Substitutions in a nanobody directed at an Enterococcus N-6 DNA methylase

The target is an N-6 DNA methylase from Enterococcus, possibly a single domain of it, and the binder is a 113-residue nanobody. All structures and binding outcomes here are computed, not measured.

Target sequence: MSLEIENKTSGQFYTPYSISLLMAELTFHGQEKILQKQGWLGYYEPCCGSGSMIIAFAEVMKRNKYNYQKQLYVLCEDIDENCLLMTYIQLSLMGIDAICKVKNSLTLTEYSTWSTPVHHIYRKK

Starting nanobody, numbered sequentially along the chain: QVQLQESGGGLVQPGGSLRLSCAASGTTFWIGGVGWYRQAPGKERELVASIINGIRTKYAESVEGRFTISRDNVKNTLYLQMNSLKPEDTAMYYCRDMVLDSWGQGTQVTVSS

Here is the predicted structure of the unmutated complex.
Amino acid sequence: MSLEIENKTSGQFYTPYSISLLMAELTFHGQEKILQKQGWLGYYEPCCGSGSMIIAFAEVMKRNKYNYQKQLYVLCEDIDENCLLMTYIQLSLMGIDAICKVKNSLTLTEYSTWSTPVHHIYRKK
Amino acid sequence: QVQLQESGGGLVQPGGSLRLSCAASGTTFWIGGVGWYRQAPGKERELVASIINGIRTKYAESVEGRFTISRDNVKNTLYLQMNSLKPEDTAMYYCRDMVLDSWGQGTQVTVSS
């Protein structure tokens, strides 16, 4: 058996969903009073990957009887366009109000912006 | 739509301490991304400390171990406790909501003997 096949280094592993759910539970527990006070929350993910952290947070909101489609606003970023667009598609299908940017978080250089359909439906001024 | 107001700056001698406060109204930024930035004369604005999604904290190397970012969800207030202050910490300090890209007006911190 060769260990060389297993020694690849990659900075592009996705977070396992069970860990994403644990982090989402911890985050939500600390923020529920704010949500109850103002009716909505903003969620920022500077490296969204496959979107699992965002999706898990929305699921935790749903389990706690909140409407993530109206009460959650997301800004997510990733330098990898494929990851960002996969996240965009998933958030769009879930009806999450999000702005998704292909962006280098270190240099702050922005390459493209994608807004989910719900973002245009629920904006109020 | 969000209003951010910093306070707590002032003149302090080297080795002293200050606690900065940032009061927010009409905002959700405490779960998203919030932080403290500073800008010294003639320099670019730099990140000092941040909290991402309520639990992920980050500090600039130059302040790690001396500064502590925290927040009070009941008062909707972000804090920066600054200990062991040095002359190079002299700057205008700004509070920022990273989701809304909103900034306060700043509070001056001056460290001099």

The site on the target centres on the strand running from L41 to E45, with strand residues Y73 to L75, helical residues including Q31 and I34, and loop residues including W40, P46 and L106. The nanobody meets it with all three binding loops, CDR1 to CDR3. Each mutant is compared with the working design, the best up to that point.

Introducing G26N gives no shift in predicted binding. Neither glycine nor asparagine at this CDR1 position makes steady contact with the target, so the added amide has no evident partner. The starting sequence remains the working design.

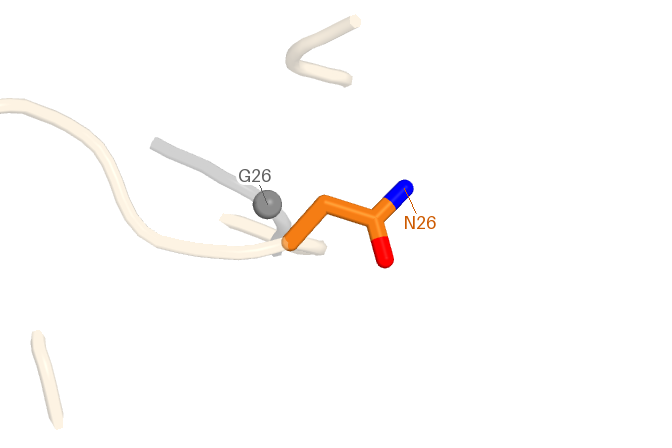
G26N, with the old binder laid onto the new pose and no target residue near enough to draw; close-ups show old side chains in gray, new ones in orange and target residues in blue. In every panel, a dashed line is a polar contact in that particular model; the text goes by what most predictions agree on, which may be fewer bonds.

In mutant V99F, predicted binding is enhanced. The CDR3 valine rests against target Y44, whereas phenylalanine reaches target G42, Y43, Y73, V74 and L75, and binder I31 gains contact with target Y43. The larger ring probably covers more of this largely hydrophobic surface. V99F joins the working design.

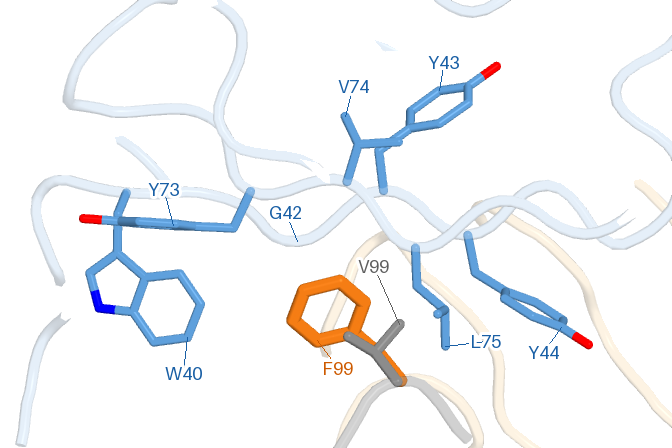
V99F with target W40, G42, Y43, Y44, Y73, V74 and L75.

The consequence of G33E is greatly weakened predicted binding. The CDR1 glycine only grazes target Y44, and with glutamate no reliable complex is modelled. There may be little room for a side chain here, so glycine stays.

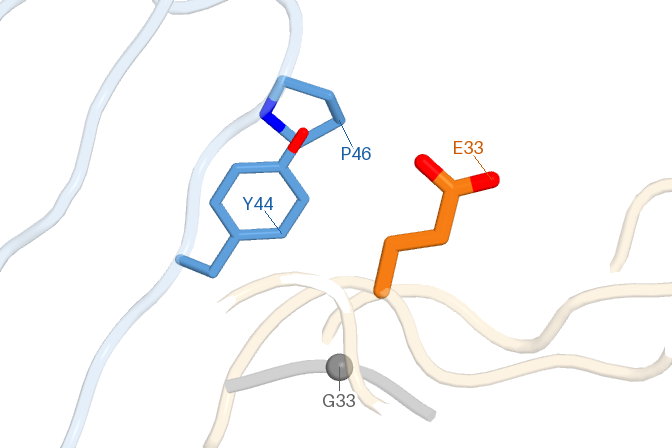
G33E with target Y44 and P46.

The R96W variant is predicted to bind better than the working design. The CDR3 arginine lies near target K103, a like charge, while tryptophan packs against target Y44 and L75. Relief of repulsion and added hydrophobic contact plausibly both help. Binder Y37 gains a hydrogen bond to the backbone of target S105, and binder L47 gains packing and a backbone hydrogen bond with target L106. Although binder I31 and F99 lose target Y43, and F99 also loses target V74, R96W is carried forward.

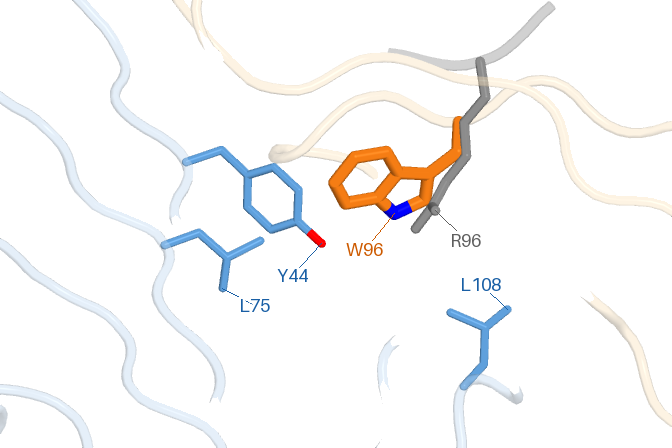
R96W with target Y44, L75 and L108.

N53W, applied to this design, yields a much looser predicted binder. The CDR2 asparagine touches target Y43 and Y44 and hydrogen-bonds to the Y44 backbone. Tryptophan gives no dependable pose, perhaps because its bulk cannot reproduce that close polar fit. N53 is retained.

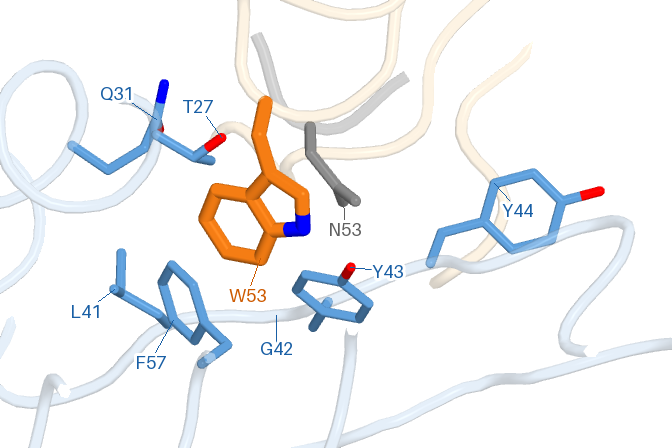
N53W with target residues including Q31, Y43 and Y44.

Taken as a set, I31Y+R56Q+W96M appears to strongly disfavor predicted binding. In CDR1, Y31 touches target I34 in place of Q31 and L41. In CDR2, Q56 loses the salt bridge to target E45, and in CDR3, M96 loses the packing on target Y44 and L75. Binder L47 also parts from target L106, and binder N53 stops packing on target Y44. The decline cannot be assigned to one substitution, and none is kept.

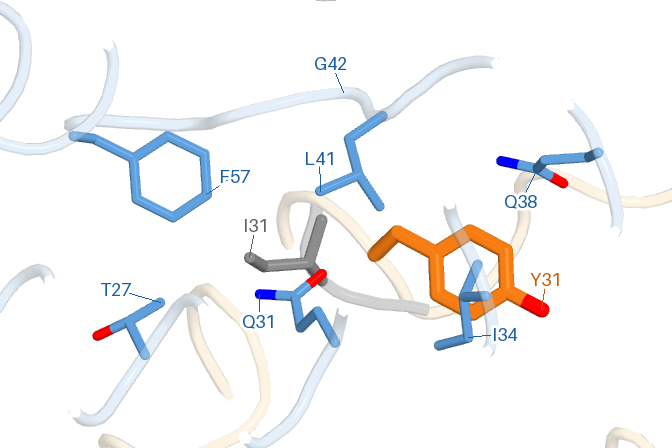
I31Y with target residues including Q31, I34 and L41.

Introducing I52Y brings a steep decline in predicted binding. Both side chains at this CDR2 position contact target Y44 and P46, but the surroundings change: binder N53 and W96 lose packing on target Y44, and binder M98 loses target G42, while binder F99 regains target V74. The larger ring may displace its neighbours, and isoleucine stays.

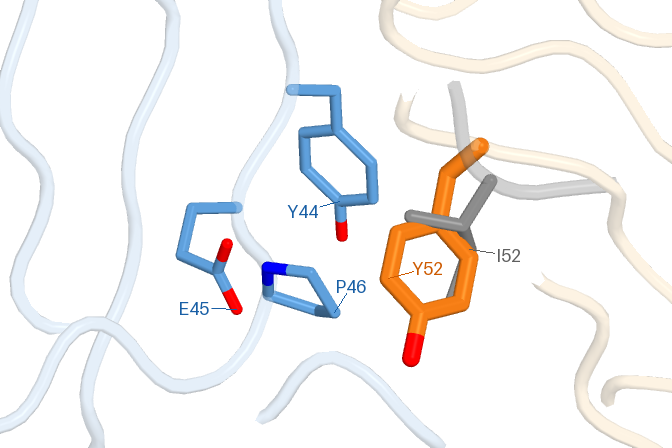
I52Y with target Y44, E45 and P46.

In mutant G33R+N53I+M98Y, predicted binding is sharply diminished. The substitutions fill the space beside G33, remove the N53 amide and replace the CDR3 methionine that lies across target G42, Y43, Y44, V74 and L75. No reliable pose emerges, and the three effects cannot be separated. All are discarded.

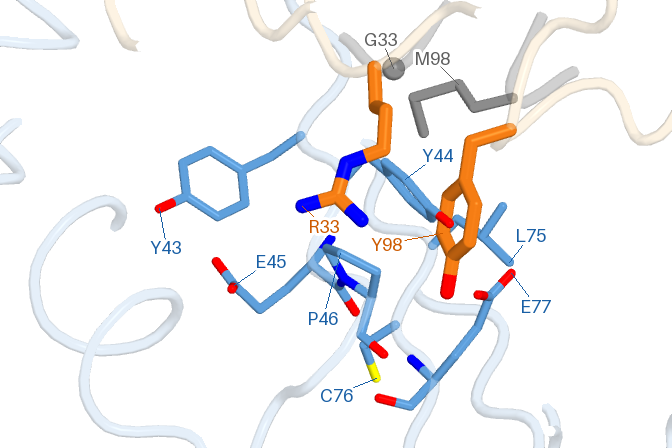
M98Y and G33R laid onto the earlier design's pose, with target residues including Y43, Y44, E45 and L75.

The consequence of G33L is much weaker predicted binding, again without a trustworthy pose. An uncharged side chain fails as glutamate does, which suggests that the position next to target Y44 needs glycine's small size or backbone flexibility. G33 remains.

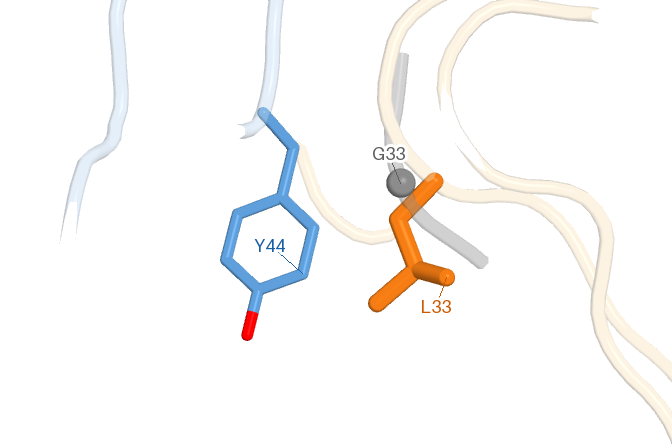
G33L with target Y44.

The R56K variant is predicted to bind far worse than the working design. Arginine forms a salt bridge with target E45, and lysine, despite keeping the charge, gives no convincing complex. The reach and multiple hydrogen-bond donors of arginine may matter, consistent with the loss of the bridge with glutamine. R56 is kept.

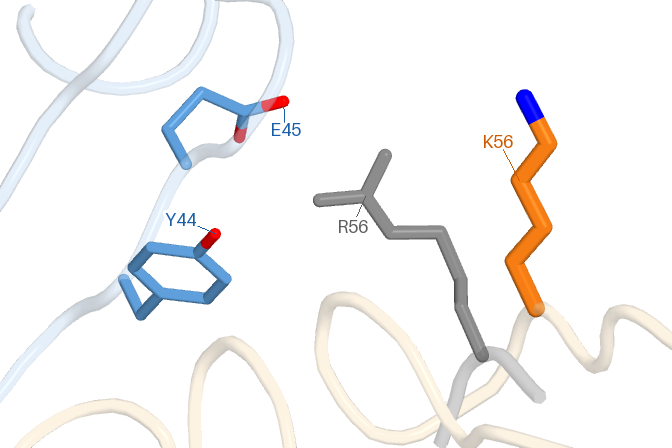
R56K with target Y44 and E45.

W30Y+G32S+W96P, applied to this design, yields a much looser predicted binder. In CDR1, Y30 keeps the tryptophan's contact with target W40, and S32, like glycine, only brushes the target strand. P96 loses target Y44 and L75. The pose shifts: binder I31 and F99 gain target Y43 and L75, respectively, while binder Y37, I52 and N53 lose contacts with target S105, Y44 and Y43. Removing W96 is a plausible contributor, but it is not isolated. The set is dropped.

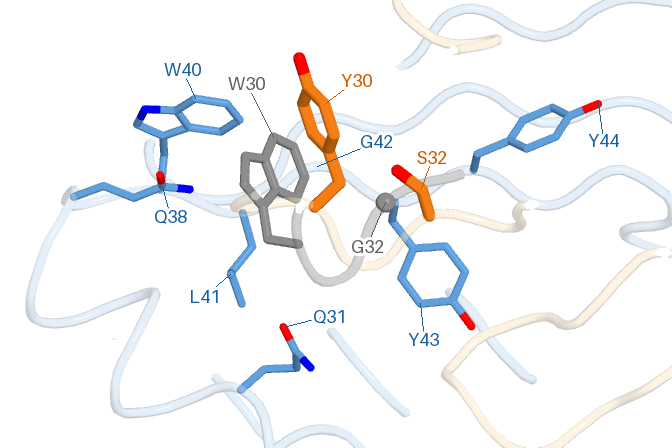
W30Y and G32S with target residues including W40, G42, Y43 and Y44.

Taken on its own, G54L appears to strongly disfavor predicted binding. The CDR2 glycine lightly touches target Q31. Leucine packs against target G30 and Q31, but binder N53 loses its packing on target Y44. The added bulk may push the loop out of position, and glycine stays.

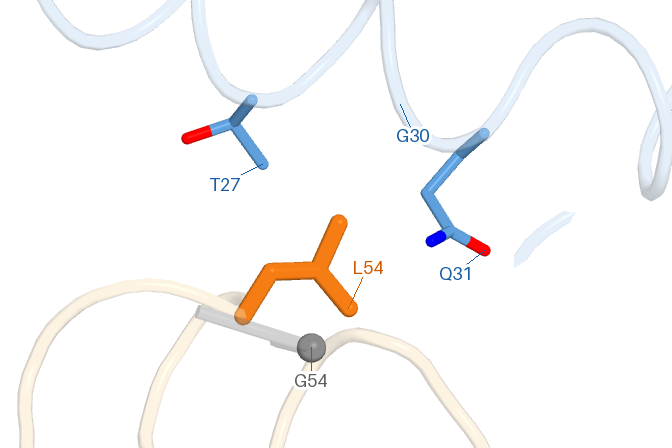
G54L with target T27, G30 and Q31.

Introducing M98F causes a large decline in predicted binding. Methionine contacts five target residues across two strands, whereas phenylalanine gives no reliable pose. A flexible chain probably fits where a rigid ring cannot, in keeping with the earlier mutant containing M98Y. M98 is retained.

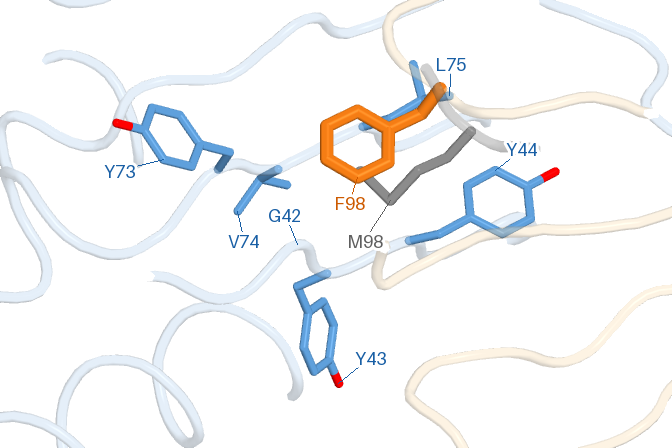
M98F with target G42, Y43, Y44, Y73, V74 and L75.

In mutant F99Q, predicted binding is greatly diminished. In the working design, F99 sits against target W40 and Y73, while glutamine only skims W40. Binder Y37 also loses its hydrogen bond to target S105, and binder M98 loses target V74. Together with V99F, this suggests that the position suits a large aromatic group. F99 stays.

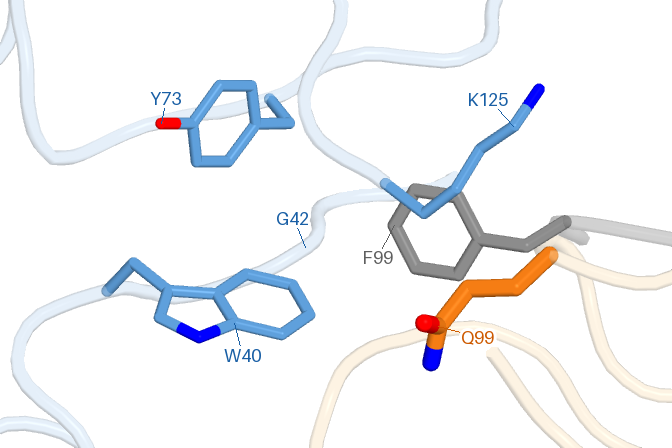
F99Q with target W40, G42, Y73 and K125.

The consequence of G32A is much weaker predicted binding. Glycine only grazes target G42, Y43 and Y44, while alanine packs against G42 and Y43. These contacts do not explain the decline, though even a methyl group might hinder the loop's close approach to the strand. Glycine is kept.

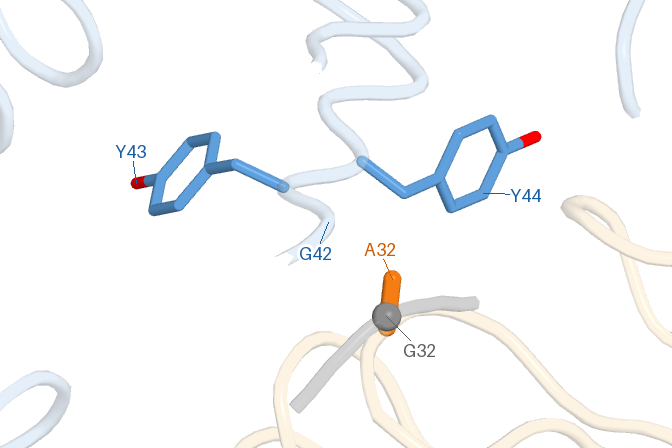
G32A with target G42, Y43 and Y44.

The F29G+I31N+K58N variant is predicted to bind better than the working design. Position 29 in CDR1 has no steady target contact before or after, and position 58 in CDR2 loses a faint contact with target L106. Where I31 packs on target Q31 and L41, N31 keeps both, adds target I34 and G42, and hydrogen-bonds to Q31 and the G42 backbone. Binder Y37 and L47 lose their contacts with target S105 and L106. The new hydrogen bonds are a plausible source of the gain, although no mutant tests I31N alone. All three substitutions are adopted.

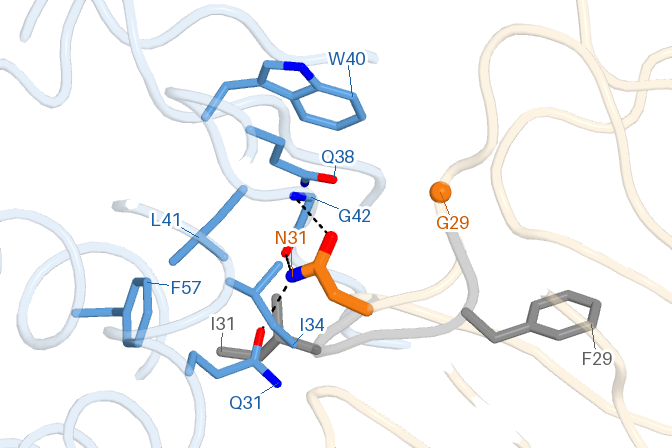
I31N and F29G with target residues including Q31, I34, L41 and G42.

The best design overall carries F29G+I31N+K58N+R96W+V99F. It is predicted to bind far better than the starting nanobody, and its interface is modelled with confidence.

Final sequence: QVQLQESGGGLVQPGGSLRLSCAASGTTGWNGGVGWYRQAPGKERELVASIINGIRTNYAESVEGRFTISRDNVKNTLYLQMNSLKPEDTAMYYCWDMFLDSWGQGTQVTVSS

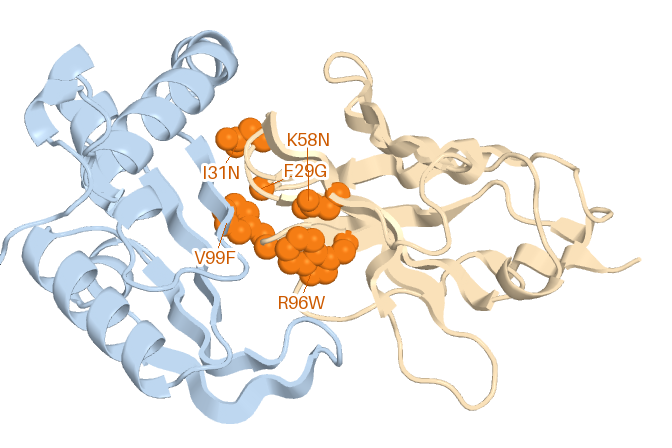
The final complex, with the target in pale blue, the binder in pale orange and side chains that differ from the start as orange spheres.

For this target, the predictions favor a hydrophobic CDR3: tryptophan at binder position 96 against target Y44 and L75, flexible methionine at 98 across the two strands, and phenylalanine at 99 against target W40 and Y73. In CDR2 they favor isoleucine at 52 on target Y44 and P46, asparagine at 53 bonded to the Y44 backbone, and arginine at 56 paired with target E45. Asparagine at 31 appears well suited to target Q31 and G42, though it is tested only in combination. The predictions argue against side chains at binder glycines 32, 33 and 54, aromatic rings at 52, 53 and 98, lysine at 56 and glutamine at 99. Extra bulk is favored at 96 and 99, while the other positions enlarged beside the target strand appear to have little room for it.